# Questioning a Minibinder: Replacements at an Acyl-CoA Dehydrogenase Domain

Target, an acyl-CoA dehydrogenase C-terminal domain-containing protein from Micrococcaceae: MATFLNMVAPAAALGAAENALEVFGDLMKVRKVKQTTQARQADSPLAQARFSQAYGQVATARLHWQEAVRVVSAAYDRRPVAFSDDERARYRLSLGLSGAASAEAVRLILTGSGGSVHRLTHPLQRIQRDVNVLLNHASLTMDPILEQAGRGLLDLGFSIPAEQF

Starting binder, a 65-residue minibinder: SSEIEFLKMLLEVIDEWLEEFEDSDDPDDQQMYHFLMYAKGFFRRRLRGLEEAEEDDDDDDDDDR

Modelled complex:
Amino acid sequence: MATFLNMVAPAAALGAAENALEVFGDLMKVRKVKQTTQARQADSPLAQARFSQAYGQVATARLHWQEAVRVVSAAYDRRPVAFSDDERARYRLSLGLSGAASAEAVRLILTGSGGSVHRLTHPLQRIQRDVNVLLNHASLTMDPILEQAGRGLLDLGFSIPAEQF
Amino acid sequence: SSEIEFLKMLLEVIDEWLEEFEDSDDPDDQQMYHFLMYAKGFFRRRLRGLEEAEEDDDDDDDDDR
């Protein structure tokens, strides 16, 4: 059960990043600059590149999620269910990287979306606040996940009971 | 596949937790409910994509368009 709780925060961040990518993609399709010396901001190669960077971060987060699932699934296929210390460290590292890539995707989207996005009620601003709160939430924070991963990789022993993995 | 089965277990757990937080007046529980909904959205999209990919692989031998 604790393993599933540890997976929820990165999954929530990834779901939020996917939502943000969809909203941003939709906005890019409808924004046009009519009468300026810069007639087509929505068709800018820079804006297209930034979308690709955000999309890439979501794809990266998905790959790290898949690695975490692979490790956890292998442990859950054993009888009795068992994790090695290396597996405990590695699936937690993958979860942390997935969460971090999700947060970076949202950050890139916000940076590329322009001034109107900065209103407090804008959907992308809400998603950014949610991801920031989520990754620092006491019950779901990525810091305890990454701390135990680091302790395992450094061979320092874990500082939480085995049943909390 | 084992990932499909694993995601189905995660969705069952998420739905149980959503029910636990659904009726709370506690702002922290309401925030948790909101975060669990993001996670559920991701799990459902991932599961759907995996199930569709397996169906398409099985159907490719039939030469369907």
């Amino acid at each position: 059960m604790a393993t599933f709780l540890n997976m929820v925060a990165p999954a929530a961040a990834l779901g939020a990043a996917e939502n943000a990518l969809e909203v941003f993609g939709d906005l890019m399709k409808v924004r046009k600059v009519k009468q300026t010396t810069q007639a087509r901001q929505a068709d800018s190669p820079l804006a297209q590149a930034r979308f690709s960077q955000a999309y890439g971060q979501v794809a990266t987060a998905r790959l790290h999620w898949q690695e975490a699932v692979r490790v956890v699934s292998a442990a859950y296929d054993r009888r009795p269910v068992a994790f090695s210390d290396d597996e405990r460290a590695r699936y937690r590292l993958s979860l942390g990287l997935s969460g971090a890539a999700s947060a970076e995707a949202v950050r890139l989207i916000l940076t590329g979306s322009g001034g109107s996005v900065h209103r407090l009620t804008h959907p992308l601003q809400r998603i950014q606040r949610d991801v920031n709160v989520l990754l620092n939430h006491a019950s779901l924070t990525m810091d305890p996940i990454l701390e135990q991963a680091g302790r395992g990789l450094l061979d320092l022993g874990f500082s939480i009971p085995a049943e909390q993995f | 596949s084992s990932e499909i089965e694993f995601l189905k277990m995660l969705l069952e757990v998420i739905d149980e937790w959503l029910e636990e937080f659904e009726d709370s007046d506690d702002p922290d529980d309401q925030q948790m409910y909101h975060f669990l909904m993001y996670a559920k959205g991701f799990f459902r999209r991932r599961l759907r994509g995996l199930e569709e990919a397996e169906e398409d692989d099985d159907d490719d031998d039939d030469d369907d368009r």

All structures here, and every change in binding, come from computation; nothing was measured in a laboratory.

## Ser2 to Arg, Phe35 to Ile, Arg46 to Gln

Identify the impact of replacing Ser2 with Arg (first helix), and Phe35 with Ile and Arg46 with Gln (both second helix), on the binding strength of this binder.

Result: Binding strength is predicted to increase. Ser2 touches nothing on the target, while Arg2 reaches the target's Ser73 and Ala74 and forms a salt bridge with its Asp77. Ile35 keeps only Leu134 of Phe35's four contacts, and Gln46 makes only slight contact with the target's Trp65 and Gln66. The new charge pairing may help, but the three replacements are not separated. All three enter the parent sequence.

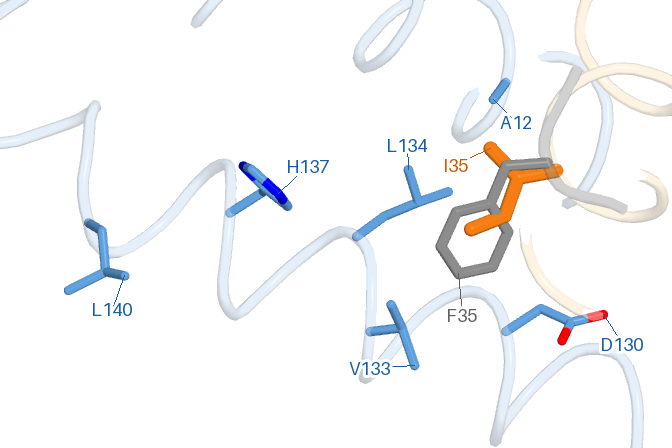
Phe35 to Ile, with the old side chain gray, the new one orange and target residues including Asp130, Val133 and Leu134 blue. Here and below, any dashes link polar atoms that lie close in one sampled model; the description keeps to bonds found in a majority of the models.

## Gln31 to Met

Does replacing Gln31, on the second helix, with Met tend to improve or spoil binding to the target?

Result: It is expected to spoil it. Met31 rests against the target's Val133 just as Gln31 does, so the local contact doesn't explain the drop. Elsewhere, the binder's Arg2 no longer shows its salt bridge with the target's Asp77, which may contribute. The parent sequence keeps Gln31.

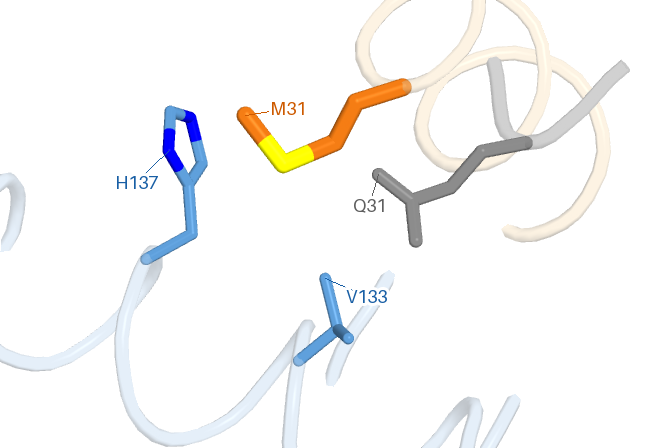
Gln31 to Met beside the target's Val133 and His137.

## Gln46 to Glu

For the Gln46 to Glu variant, in which direction does binding to the target change?

Result: No directional change is predicted. Glu46 gains a salt bridge with the target's Arg62 and a hydrogen bond to its Gln66, where Gln46 has only slight contacts. In the same model, Arg2 loses its salt bridge with the target's Asp77, so one gain may offset the other loss. Gln46 stays in the parent sequence.

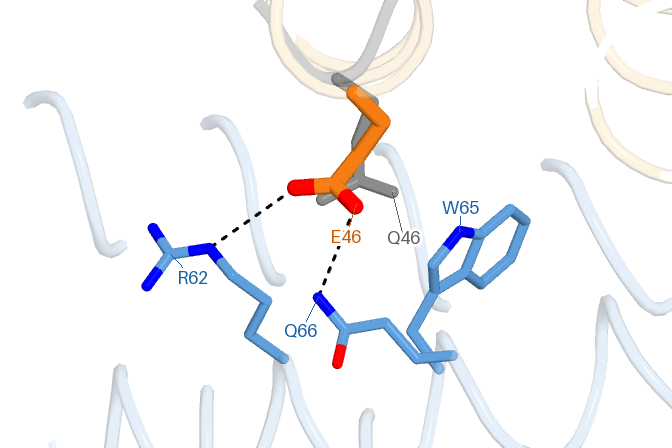
Gln46 to Glu beside the target's Arg62, Trp65 and Gln66.

## Ile14 to Val

Gain, loss or no change from Ile14 to Val, on the first helix?

Result: Gain, according to the prediction. Both side chains lie against the target's Val8, so the direct contact hardly differs. Nearby, the binder's Phe42 now touches Gly15, and Gln46 forms a hydrogen bond to Trp65. The slightly smaller valine may simply fit better. Val14 joins the parent sequence.

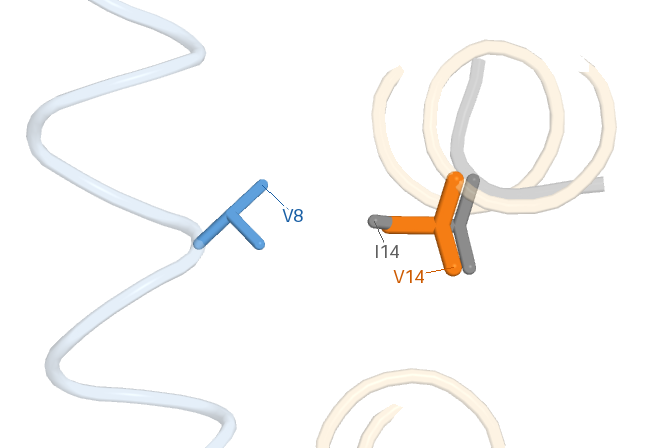
Ile14 to Val beside the target's Val8.

## Leu10 to Val

Up, down or flat: how does replacing Leu10, on the first helix, with Val affect binding?

Result: Down, by a large predicted margin. Leu10 touches the target's Phe4, Met7 and Trp65; Val10 keeps only Phe4. The likely reason is size: valine is shorter and leaves part of this hydrophobic patch uncovered. The parent sequence retains Leu10.

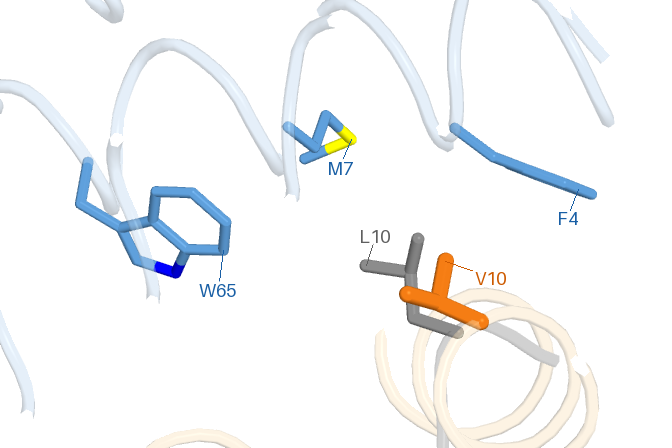
Leu10 to Val beside the target's Phe4, Met7 and Trp65.

## Arg2 to Gln, Glu3 to Lys, Val14 to Ile

Identify the impact of these three first-helix replacements, Arg2 to Gln, Glu3 to Lys and Val14 to Ile, on the binding strength of this binder.

Result: Binding strength is predicted to decrease greatly. Gln2 swaps a salt bridge with the target's Asp77 for a hydrogen bond. Lys3 still touches Val69 and now meets Arg70, a residue of like charge. Ile14 makes only slight contact with Val8. Lost and clashing charges are a plausible cause, though the step cannot divide the blame. None of the three is carried forward.

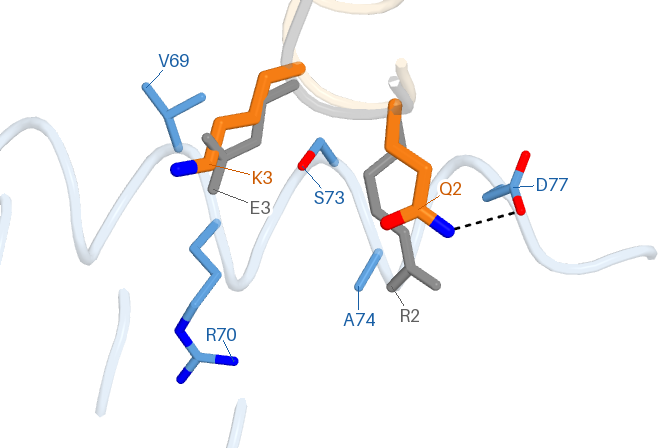
Arg2 to Gln and Glu3 to Lys beside the target's Val69, Arg70, Ser73, Ala74 and Asp77.

## Leu7 to Val, Phe43 to Val, Glu55 to Leu

Do the replacements Leu7 to Val (first helix), Phe43 to Val and Glu55 to Leu (both second helix) tend to improve or spoil binding to the target?

Result: Together, they are expected to improve it. Val7 settles against the target's Val69, which Leu7 only grazes. Val43 keeps Phe43's contact with Trp65 but gives up Ala11. Residue 55 has no steady target contact either way. Leu10 also gains Val8. Smaller side chains may let the helices sit better, but no single replacement earns the credit. All three enter the parent sequence.

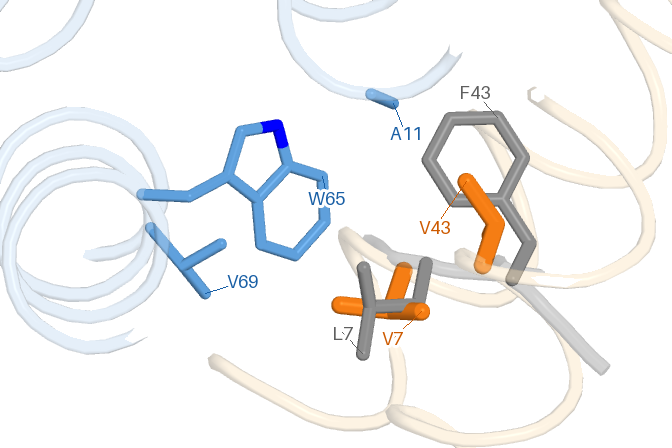
Leu7 to Val and Phe43 to Val beside the target's Ala11, Trp65 and Val69.

## Arg2 to Gln, Leu10 to Ala, Val43 to Leu

With Arg2 to Gln and Leu10 to Ala on the first helix and Val43 to Leu on the second, which way does binding to the target move?

Result: Downward: binding is predicted to deteriorate. Leu10 covers the target's Phe4, Met7, Val8 and Trp65, whereas Ala10 only grazes Phe4. Leu43 regains Ala11, and Gln2 gains a hydrogen bond to Asp77. The shrunken side chain at position 10 is the likeliest cause, though the step doesn't prove it. The parent sequence is unchanged.

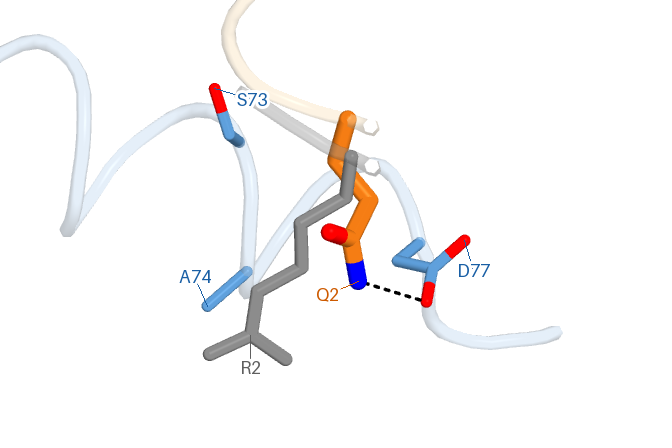
Arg2 to Gln beside the target's Ser73, Ala74 and Asp77.

## Arg2 to Gln, Met9 to Tyr, Leu36 to Val

Gain, loss or no change from Arg2 to Gln and Met9 to Tyr on the first helix, with Leu36 to Val on the second?

Result: Loss, by prediction. Gln2 drops Ala74 but still touches the target's Ser73 and Asp77. Tyr9 keeps Met9's contact with Phe4, and Val36 loses a slight touch on Val8. Trp17 also loses Phe4. Several small losses may add up, including the loss of a positive charge near Asp77. All three replacements are dropped.

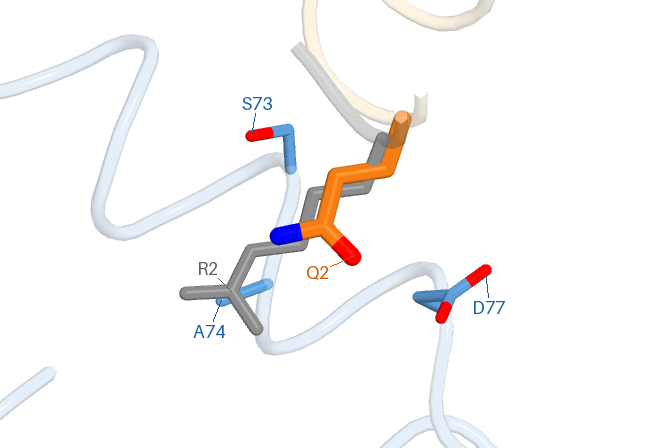
Arg2 to Gln beside the target's Ser73, Ala74 and Asp77.

## Glu3 to Asn, Phe6 to Lys, Gln31 to Ile

Up, down or flat: how do Glu3 to Asn and Phe6 to Lys on the first helix, with Gln31 to Ile on the second, affect binding?

Result: Down, as modelled. Phe6 lies among the target's Phe4, Met7, Val72, Ser73 and Tyr76; Lys6 keeps all but Met7. Asn3 gains a hydrogen bond to Ser73 but loses Arg70, and Ile31 still meets Val133. A charged lysine probably suits this largely hydrophobic pocket poorly, though the other two changes may share the cost. The parent sequence stands.

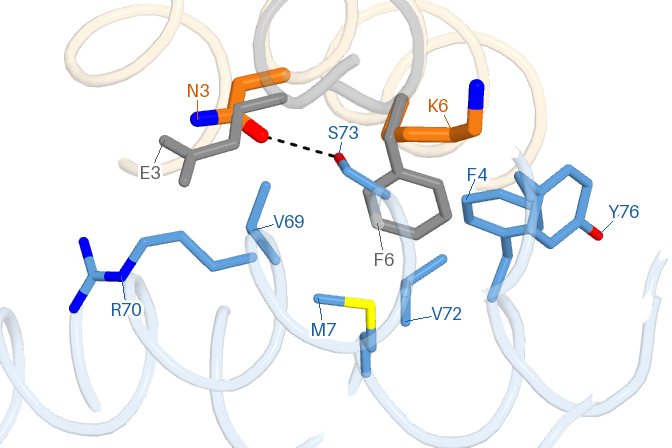
Glu3 to Asn and Phe6 to Lys beside target residues including Phe4, Met7, Val69, Arg70 and Tyr76.

## Tyr38 to Trp, Ala39 to Lys, Phe42 to Leu

Identify the impact of three second-helix replacements, Tyr38 to Trp, Ala39 to Lys and Phe42 to Leu, on the binding strength of this binder.

Result: Binding strength is predicted to fall sharply. The model doesn't settle on a trustworthy placement for this variant, so its new contacts can't be read. In the parent sequence, Tyr38 hydrogen-bonds to the target's Asp130, Ala39 sits against Ala11 and Ala12, and Phe42 reaches Trp65. Placing a charged lysine against those alanines is one plausible problem. The parent residues remain.

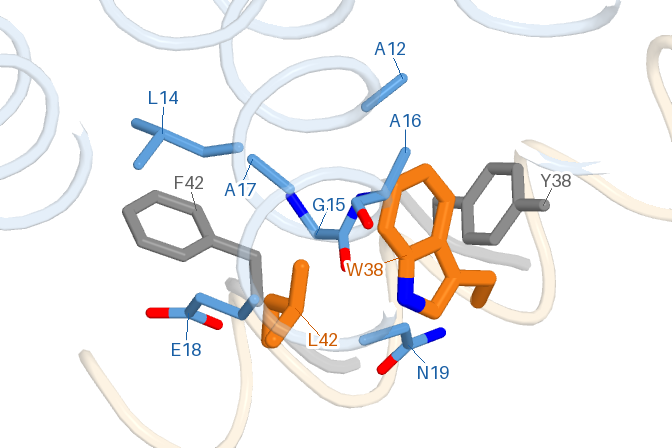
Tyr38 to Trp and Phe42 to Leu, laid onto the earlier design's pose, near target residues including Ala12, Leu14, Glu18 and Asn19.

## Arg2 to Glu, Ile35 to Ala, Phe42 to Ile

Do Arg2 to Glu on the first helix and Ile35 to Ala and Phe42 to Ile on the second tend to improve or spoil binding to the target?

Result: They are expected to do neither. This is hard to square with the contacts: Glu2 sits near the like-charged Asp77 of the target, and Ala35 keeps only Leu134. Ile42 still covers Ala11, Leu14 and Trp65, so a hydrophobic side chain seems to serve there. None of the three is adopted.

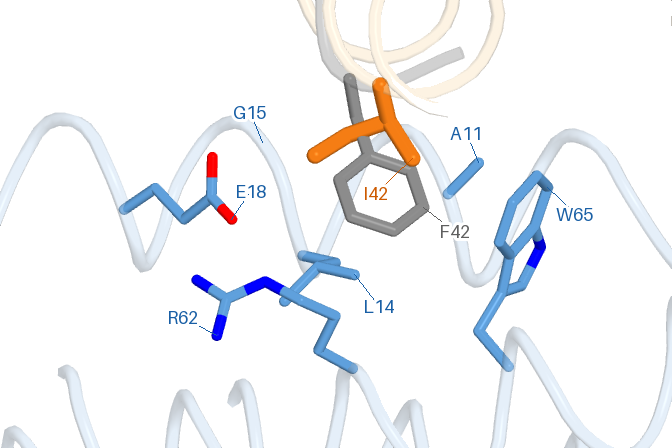
Phe42 to Ile beside the target's Ala11, Leu14, Gly15, Glu18, Arg62 and Trp65.

## Trp17 to Met, His34 to Asn, Gln46 to Glu

With Trp17 to Met on the first helix and His34 to Asn and Gln46 to Glu on the second, which way does binding to the target move?

Result: No directional change is predicted. Met17 keeps the target's Leu5 and Val8 but loses Phe4. Asn34, like His34, only grazes Arg126 and Asp130. Glu46 adds a salt bridge with Arg62, which may compensate for contact lost at position 17. The parent sequence is kept.

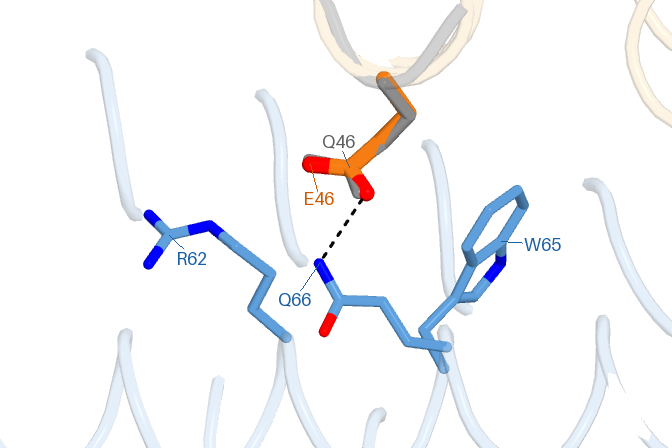
Gln46 to Glu beside the target's Arg62, Trp65 and Gln66.

## Trp17 to Phe, Ala39 to Arg, Phe42 to Glu

Gain, loss or no change from Trp17 to Phe on the first helix, with Ala39 to Arg and Phe42 to Glu on the second?

Result: A large loss, by prediction. The whole binder shifts in the model. Arg39 forms a salt bridge with the target's Asp130 but leaves Ala11 and Ala12, while Glu42 keeps none of Phe42's contacts and touches only Gly15. Trading a broad aromatic surface for a negative charge is a likely contributor, but the replacements aren't separated. All are discarded.

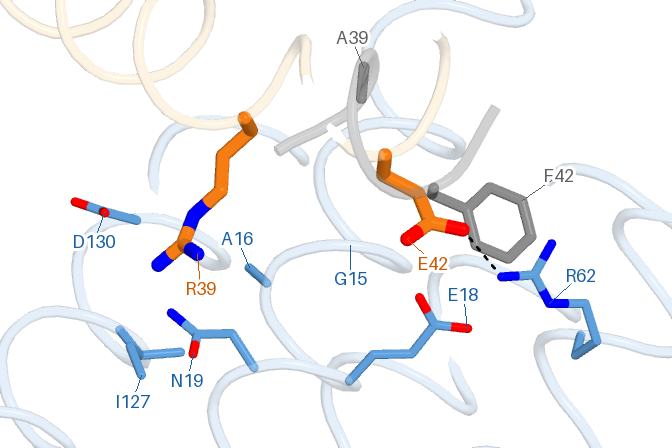
Ala39 to Arg and Phe42 to Glu beside target residues including Gly15, Glu18, Arg62 and Asp130.

## Leu10 to Met, Tyr38 to Trp, Phe42 to Trp

Up, down or flat: how do Leu10 to Met on the first helix and Tyr38 to Trp and Phe42 to Trp on the second affect binding?

Result: Flat, as modelled. Met10 keeps the target's Phe4, Met7 and Trp65, losing only Val8. Trp38 retains the hydrogen bond to Asp130 and adds Asn19 and Ile127; Trp42 matches every contact of Phe42. Each newcomer is large and largely hydrophobic, which may be why little changes. The parent sequence stays as it is.

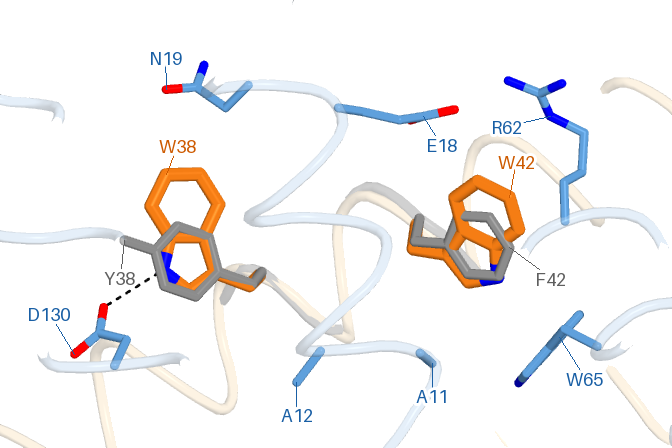
Tyr38 to Trp and Phe42 to Trp beside target residues including Ala11, Glu18, Trp65 and Asp130.

## Glu3 to Gln, Ala39 to Gln, Phe42 to Tyr

Identify the impact of Glu3 to Gln on the first helix and Ala39 to Gln and Phe42 to Tyr on the second on the binding strength of this binder.

Result: Binding strength is predicted to decrease greatly. The contacts look well preserved: Gln3 still meets the target's Val69 and Arg70, Tyr42 loses only Arg62, and Gln39 even adds a hydrogen bond to the backbone of Val8. The bulkier, polar Gln39 may strain a tight spot, but that remains a guess. None is carried forward.

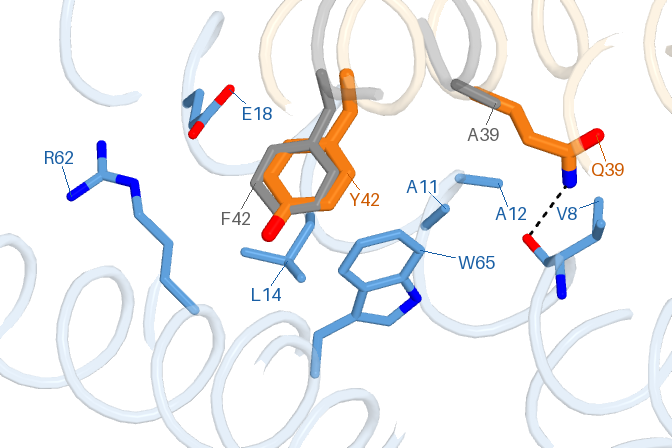
Ala39 to Gln and Phe42 to Tyr beside target residues including Val8, Ala11, Ala12 and Trp65.

## Phe42 to Tyr

Does Phe42 to Tyr, made alone, tend to improve or spoil binding to the target?

Result: It is expected to do neither. Tyr42 meets the same target residues as Phe42: Ala11, Leu14, Glu18, Arg62 and Trp65. The aromatic ring appears to be what counts here, with the added hydroxyl tolerated. By itself, then, this replacement doesn't account for the previous step's large loss. Phe42 stays.

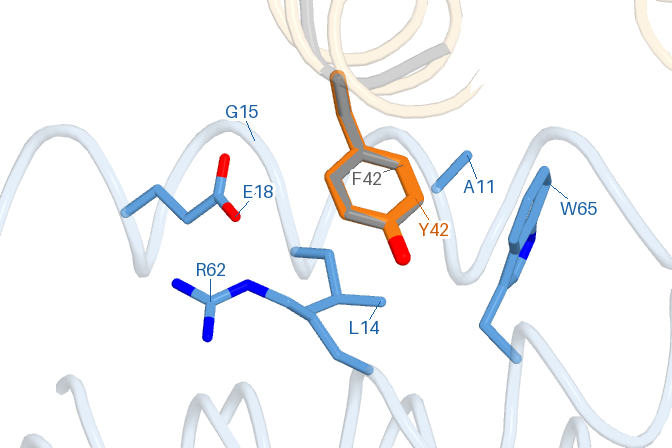
Phe42 to Tyr beside the target's Ala11, Leu14, Gly15, Glu18, Arg62 and Trp65.

## Ala39 to Ile

For the Ala39 to Ile variant, in which direction does binding to the target change?

Result: Downward: binding is predicted to deteriorate. Ile39 keeps the target's Ala11 and Ala12 and adds Val8, yet the binder's Val14 loses Val8 and Ile35 loses Asp130 and Val133. The larger side chain probably pushes its neighbours out of place. Ala39 is retained.

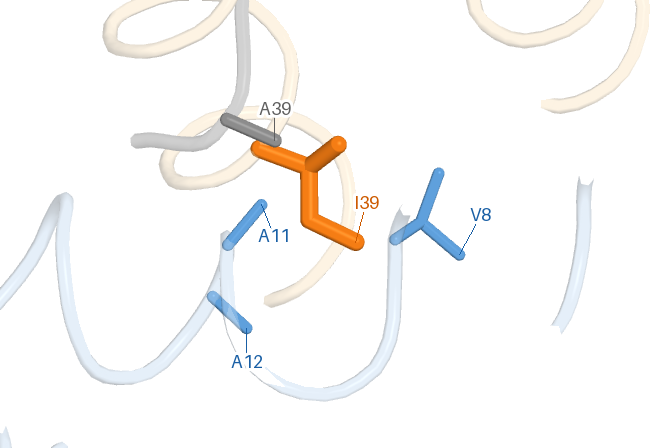
Ala39 to Ile beside the target's Val8, Ala11 and Ala12.

## Glu3 to Ile, Phe6 to Trp, Phe42 to Ser

Gain, loss or no change from Glu3 to Ile and Phe6 to Trp on the first helix, with Phe42 to Ser on the second?

Result: Loss, by prediction. Trp6 keeps all of Phe6's contacts, and Ile3 keeps the target's Arg70 but not Val69. Ser42 swaps Phe42's wide contact for one hydrogen bond to Glu18. Losing that hydrophobic cover is the likeliest cause, though not an isolated one. The parent sequence is unchanged.

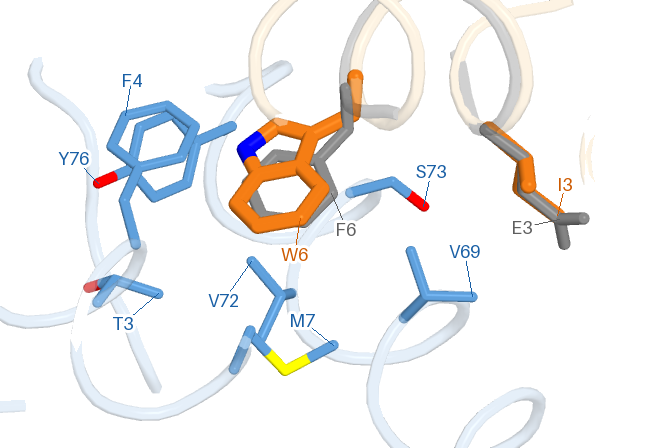
Glu3 to Ile and Phe6 to Trp beside target residues including Phe4, Met7, Val69 and Tyr76.

## The best design

The best design carries Arg2, Val7, Val14, Ile35, Val43, Gln46 and Leu55, and is predicted to bind far better than the starting binder: SREIEFVKMLLEVVDEWLEEFEDSDDPDDQQMYHILMYAKGFVRRQLRGLEEAELDDDDDDDDDR

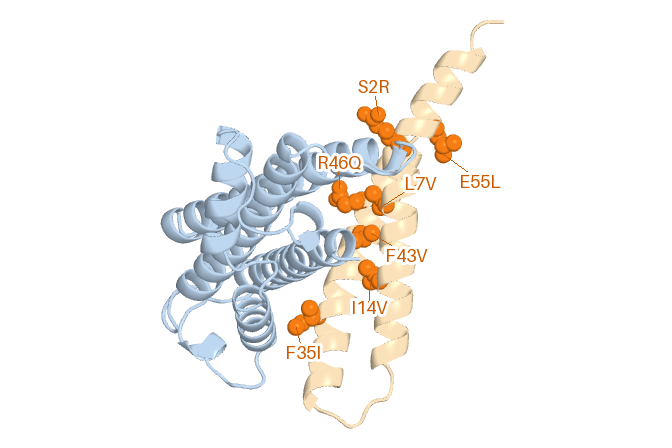
The whole final complex, with the target pale blue, the binder pale orange and the side chains that differ from the start shown as orange spheres.

## What this target wants from a binder

The predictions favor two helices presenting a mostly hydrophobic face. On the first, position 10 needs a long hydrophobic side chain to cover the target's Phe4, Met7 and Trp65: Val alone costs a lot, Ala appears in a losing set, and Met is tolerated in a neutral one. Phe6 serves the neighbouring pocket, and neither Lys nor Trp helps in mixed sets. Val is favored over Ile at position 14.

On the second helix, position 39 wants to stay small. Ile alone is worse, and Lys, Arg and Gln all appear in sets with large losses. Position 42 wants a broad hydrophobic side chain against Ala11, Leu14 and Trp65: Tyr alone matches Phe, while Glu and Ser occur only in losing sets. Tyr38 offers both contact and a hydrogen bond to Asp130, and Trp may do the same. Gln31 is better left alone than changed to Met.

Charge is less settled. Arg2 suits the acidic Asp77 and Gln there appears only in losing sets, yet Glu sits in a neutral one. Glu46 can pair with Arg62, but brings no predicted gain over Gln. Above all, avoid shortening position 10, enlarging position 39, or putting charge in place of the hydrophobic side chain at position 42.